A minibinder against a Sphingobium phage head-tail adapter protein

The binder covered a patch of the phage head-tail adapter protein from an unclassified Sphingobium, made up of a helix near the N-terminus, neighboring strands and nearby loops. The surface mixed hydrophobic side chains with acidic ones. All structures and binding outcomes here were computed, not measured.

Target sequence: MSFEPDELDAIHAEFAEPITYTGAGLTAEPITAIPSETDAGAFLGPGKTAKRMTFEIRIVDLPGRPRKGDRIVHETGNWTVIEPDRHRSIDAWILTVEESAP

Starting binder, 88 residues: SLGFEDMNEKEAIEVLKRLVEEALKLKKEFEEAKKKGDKKAIEKIIEKLIEIYENLFELIKRHKGLDYKYRKQARDAMYMIVLIKREA

Co-folded model of the target and the binder:
């Protein structure tokens, strides 16, 4: 009998990149996350297109709940979690982040 | 599958765009078939979406250098297909 990874694990394996994570019981732990940069929804007001940066991490890869203030190091820079959102339908946390100092 | 072995990046982007467009069209058809309770249409739509998922996955695996915006479009479409399949 062979084991087949499910569709969600296959997506993670293809798109996820190495990070280190500090928080939720981890200290600078190497794990994987899917980084995503999107324009904010409707752009309103006189200035700027806002960009949203998120990291998607499988629930099974974090021993505890991520929280505001958690730290992510990725090849794009150092990031601090400002809003964790649990997305049960894809078995993942989607973490909105802001750029932070090393 | 579509046979992606000799495709250059420009061709891969065009195929990716068509697959994503088709998946979005099928999502719309899925929502309409759900309203009508048309179980046969739903099954056929799911079969087509699974083919698109497999083709997107293969295309992405063979063309890892595609610009981020196209990889994101493929990923989002693949997630959409998985969620539709699980909802059905």

Each design was compared with the parent, the best design up to that point.

1. L83G, in the binder's third helix, was evaluated for binding, and the prediction was strongly unfavorable. Leucine had packed against the target's loop residues S89 and I90, whereas glycine made no lasting contact. Losing the side chain probably cost both packing and helix stability.

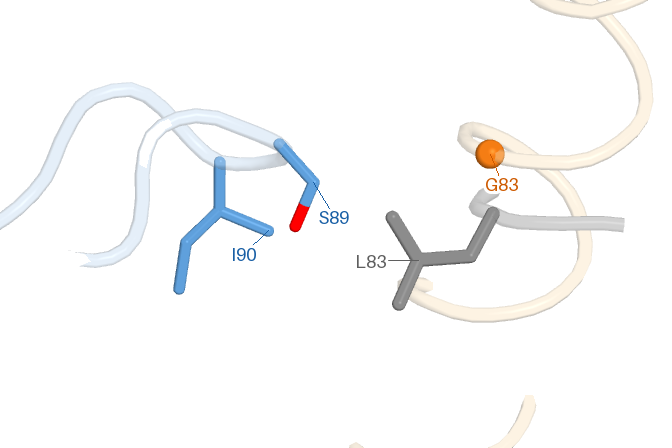
L83G beside target S89 and I90, with the old side chain in gray, the new in orange and target residues in blue. Here and below, any dashes link polar atoms that lie close in one sampled model; the text goes by what most predictions agree on, which may be fewer bonds.

2. Once F57N was made in the second helix, the predicted interaction was strengthened. Phenylalanine had lain against target A10 and E14, while asparagine only grazed E14. Binder Y68 traded hydrogen bonds to S36 and the E37 backbone for one to E17 and packing on P35. Binder K72 reached S36, and binder Y53 lost its hydrogen bond to the E7 backbone. Removing the bulky ring may have let the binder settle differently. This design became the parent.

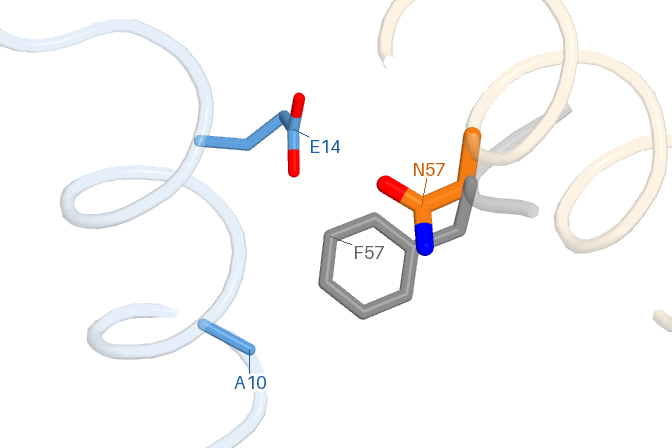
F57N with target A10 and E14.

3. Variant Y79E, in the third helix, had lower predicted affinity than the parent. Tyrosine had packed against target L8, I11, E56 and I90 and hydrogen-bonded to E56. Glutamate kept I11 and I90 but put a negative charge beside E56, probably a repulsive pairing.

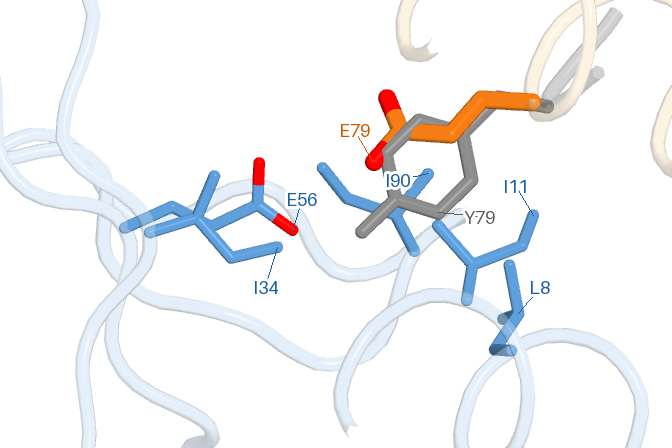
Y79E with target L8, I11, I34, E56 and I90.

4. Predicted affinity for K61P, in the second helix, was compromised. Proline packed against target E14, which lysine had only brushed, but binder R75 lost contact with I11. Proline lacks a backbone amide hydrogen and may have distorted the helix.

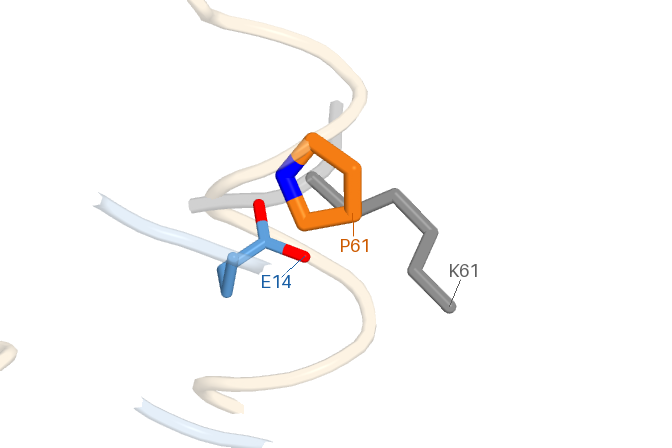
K61P with target E14.

5. For L83I, the computed verdict was unfavorable. Leucine touched target S89 in this parent, and isoleucine reached I90 as well. However, binder Y68 lost E17 and P35, and K72 lost S36. The contacts had drifted back toward the starting arrangement, which may have outweighed the added packing.

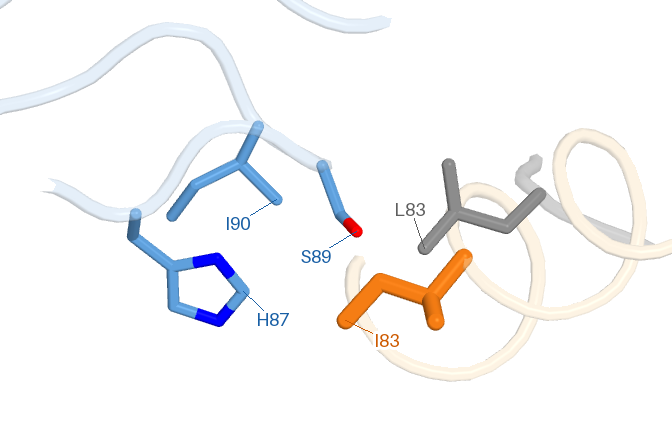
L83I with target H87, S89 and I90.

6. With Y79W in place, the modelled interaction was severely undermined. Tryptophan still packed against target L8, I11 and I90 and added S89, but lost E56. Binder L83 came off S89, and R75 lost its hydrogen bond to S36, suggesting that the larger ring crowded its neighbors.

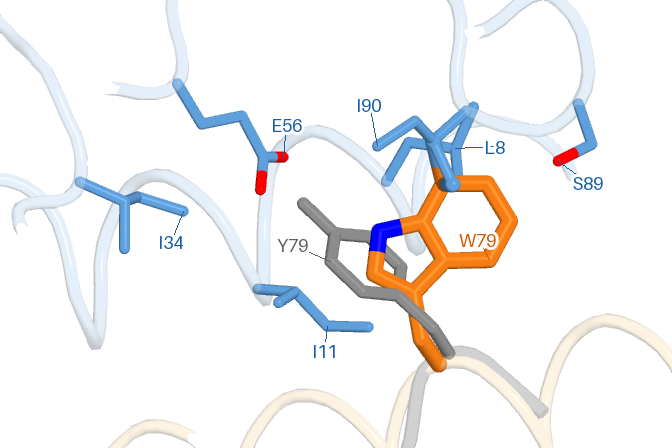
Y79W with target L8, I11, I34, E56, S89 and I90.

7. Variant R71V, in the third helix, had far lower predicted affinity. Arginine had rested on target F15, as its long hydrocarbon stem allows. With valine, the complex could not be modelled reliably, so the cause was uncertain.

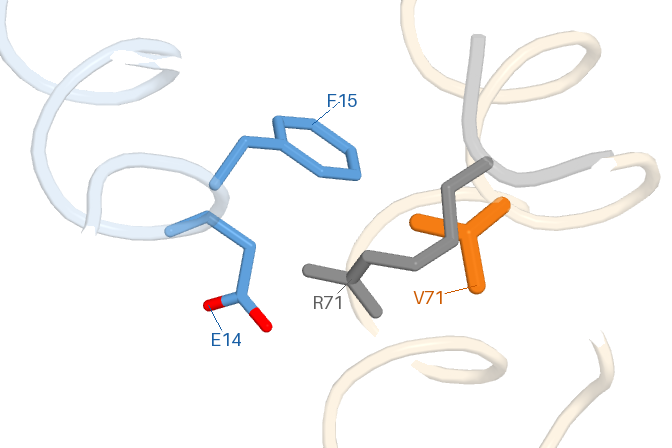
R71V with target E14 and F15.

8. Expected affinity for K61I was badly compromised. Lysine had made only glancing contact with target E14, yet isoleucine left the binder without a dependable placement. The contacts did not explain this, though both replacements here removed a positive charge near an acidic surface.

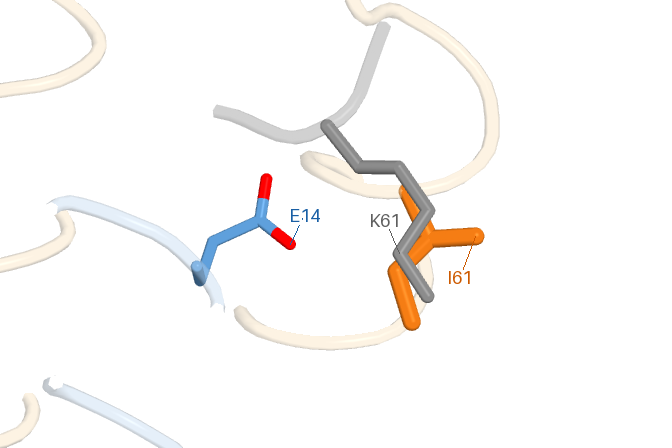
K61I with target E14.

9. K69Y, early in the third helix, drew a favorable prediction. Lysine had skimmed target D39, while tyrosine lightly touched E37, D39 and K51. The ring may have covered a little more of the site's rim, but such faint contacts offered no firm explanation. The new parent carried F57N and K69Y.

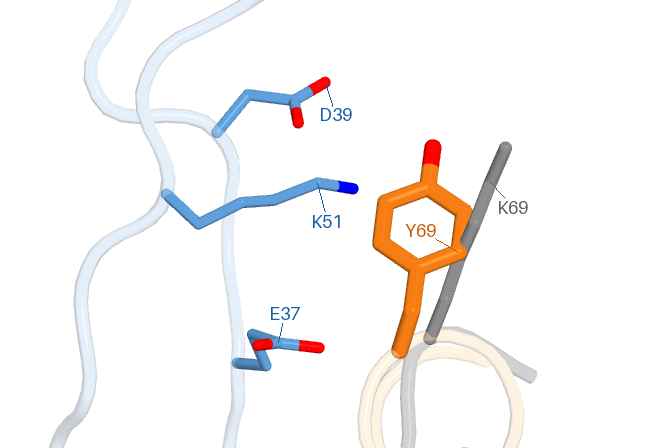
K69Y with target E37, D39 and K51.

10. Once Y79F was made, the predicted interaction was undermined. Phenylalanine kept the packing on target L8, I11, E56 and I90 but could not hydrogen-bond to E56, and binder R75 lost I11. Since only the hydroxyl had been removed, the result suggested that its hydrogen bond mattered.

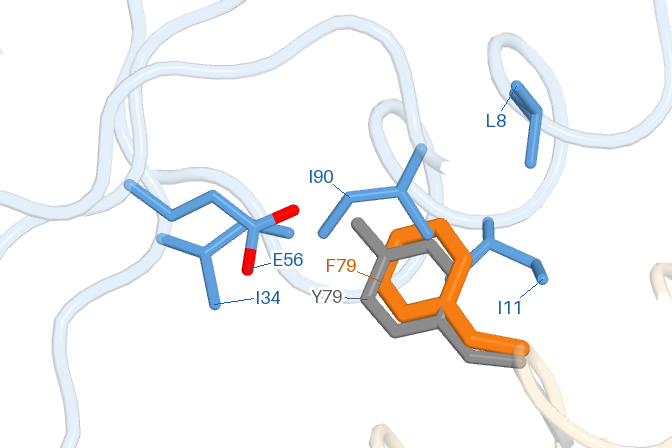
Y79F with target L8, I11, I34, E56 and I90.

11. Variant Y68H, at the start of the third helix, had much lower computed affinity. Tyrosine had hydrogen-bonded to target E17 and packed across E17, P35, S36 and E37. Histidine scarcely reached E37, and binder R75 lost its salt bridge to E56. The smaller ring was apparently too short to span these strands.

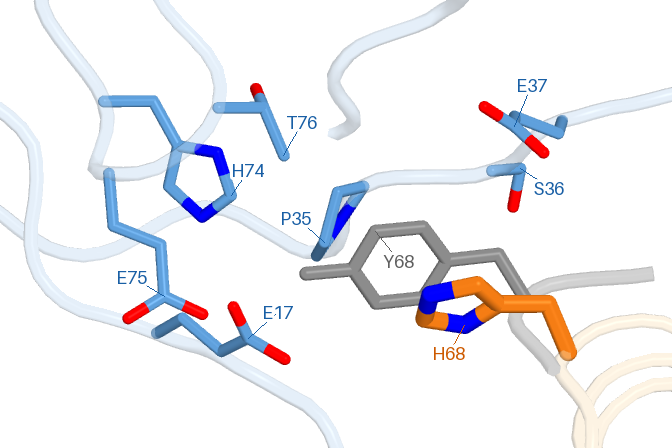
Y68H with target E17, P35, S36, E37, H74, E75 and T76.

12. Predicted affinity for K64R, in the loop between the second and third helices, was essentially unaltered. Both residues formed a salt bridge with target E14, so either positive side chain seemed adequate. The parent kept lysine.

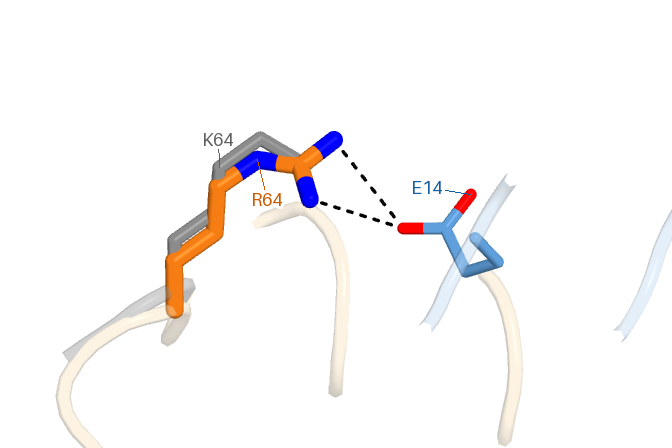
K64R with target E14.

13. L83I was evaluated again, now alongside K69Y, and the prediction was unfavorable. Both residues packed against target S89, so the contacts did not account for the difference. Isoleucine branches close to the backbone and, like glycine, generally suits a helix less well than leucine.

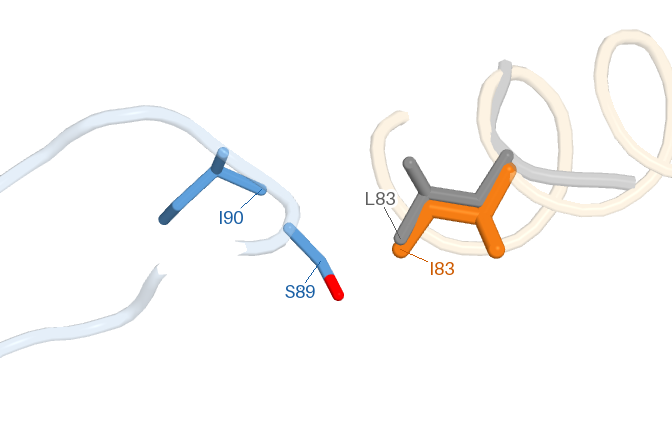
L83I with target S89 and I90.

14. With K72M in the third helix, the modelled interaction was greatly weakened. Lysine had packed against target S36 and T38, whereas methionine kept only T38. Binder Y68 also lost S36, and R75 lost I11. A positive charge may have suited this polar, acidic stretch better than a hydrophobic tip.

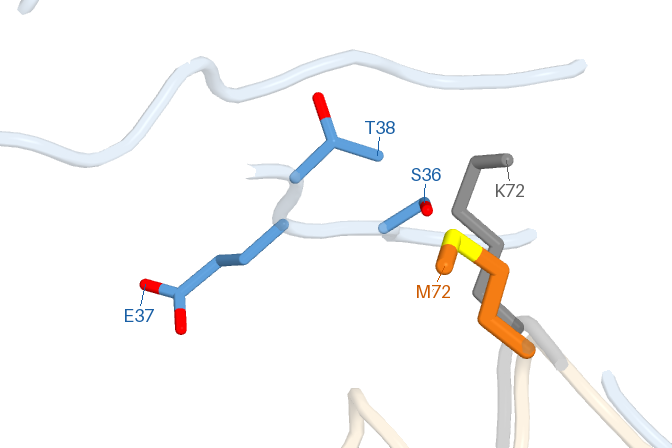
K72M with target S36, E37 and T38.

15. Variant Y79M had lower predicted affinity. Methionine retained target L8, I11 and I90 but lost E56, while binder R75 and L83 also shed contacts. A flexible hydrophobic chain apparently could not substitute for a ring with a polar tip.

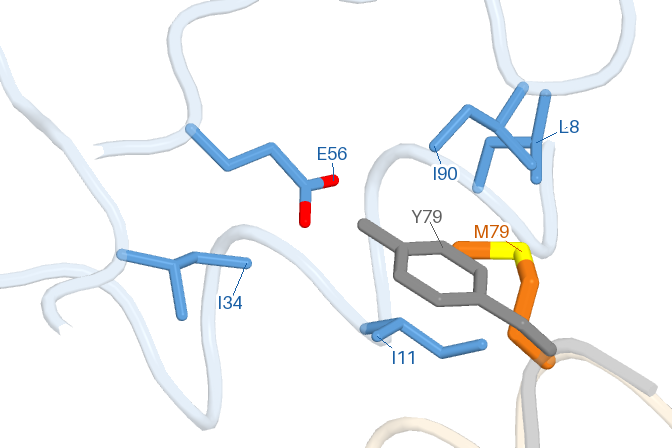
Y79M with target L8, I11, I34, E56 and I90.

16. Predicted affinity for R75K, midway along the third helix, was improved. Lysine kept arginine's packing on target F15 and I34 and its salt bridge to E56, but gave up I11 and the hydrogen bond to S36. Binder A74 now touched F15, so the slimmer side chain may have let the helix sit closer. R75K joined F57N and K69Y in the parent.

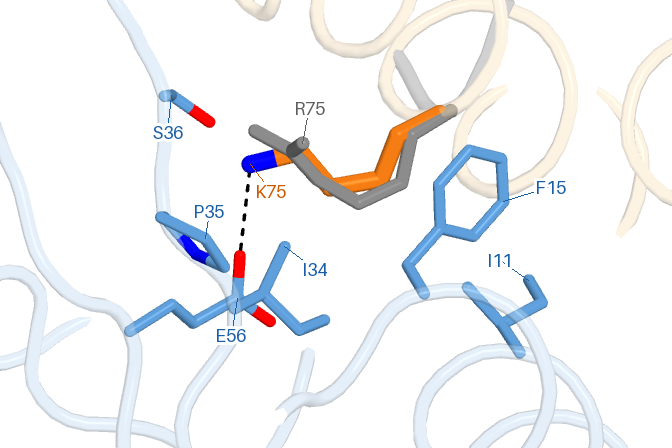
R75K with target I11, F15, I34, P35, S36 and E56.

17. For Y79L, the computed verdict was unfavorable. Leucine packed against target I11 and I90 but reached neither L8 nor E56. Binder Y68 gained contact with T76, which apparently did not make up for the lost packing and hydrogen bond.

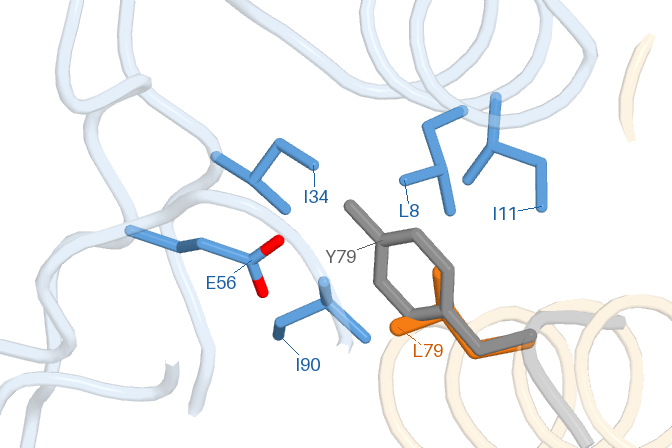
Y79L with target L8, I11, I34, E56 and I90.

18. Once R71I was made, the predicted interaction was weakened. Isoleucine packed against target F15 as arginine had, but binder A74 lost its contact there. Like valine, isoleucine is short, branched and uncharged, so arginine's reach, charge or better fit in a helix may have mattered.

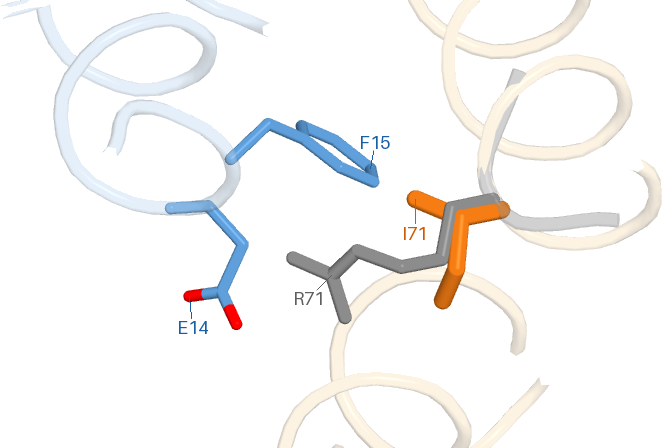
R71I with target E14 and F15.

The best design overall was design 16, carrying F57N, K69Y and R75K. It was predicted to bind far better than the starting binder, and its interface was modelled with confidence.

Final binder: SLGFEDMNEKEAIEVLKRLVEEALKLKKEFEEAKKKGDKKAIEKIIEKLIEIYENLNELIKRHKGLDYYYRKQAKDAMYMIVLIKREA

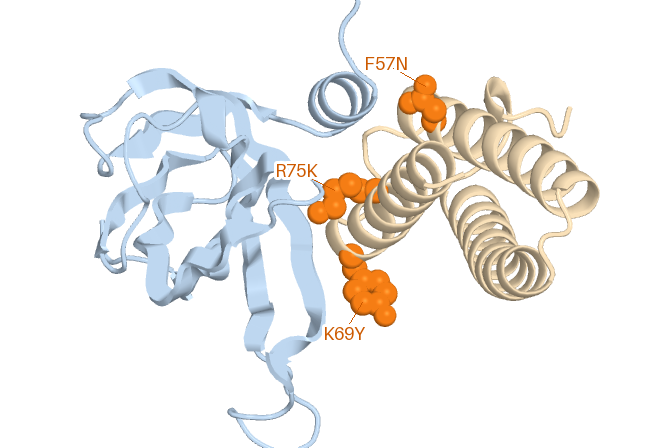
The final complex, with the target in pale blue, the binder in pale orange and side chains that differ from the start as orange spheres.

The predictions favored a binder that covered the target's hydrophobic L8, I11, F15, I34 and I90 while pairing with the surrounding glutamates. Tyrosine was preferred at binder position 79, where it combined packing with a hydrogen bond to target E56, and at 68, where it spanned the strands and bonded to E17. Leucine suited position 83, against the S89 loop. Binder Y53, I60, M78 and V82 supplied further packing, though they were never varied.

Around this core, the predictions favored long, positive side chains on the binder: lysine at 61 and either lysine or arginine at 64 for target E14, arginine at 71 over F15, lysine at 72 along S36 and T38, and lysine at 75 for E56. The untested binder residues K85 and R86 paired with E7. At the edges, asparagine was preferred to phenylalanine at 57, and tyrosine to lysine at 69.

The predictions argued against a negative charge beside target E56, losing the hydroxyl at binder position 79, shrinking the ring at 68, and putting uncharged residues at 61, 71 or 72. Glycine, proline, valine and isoleucine also fared poorly at the helical positions where they were tried, even when they added contacts.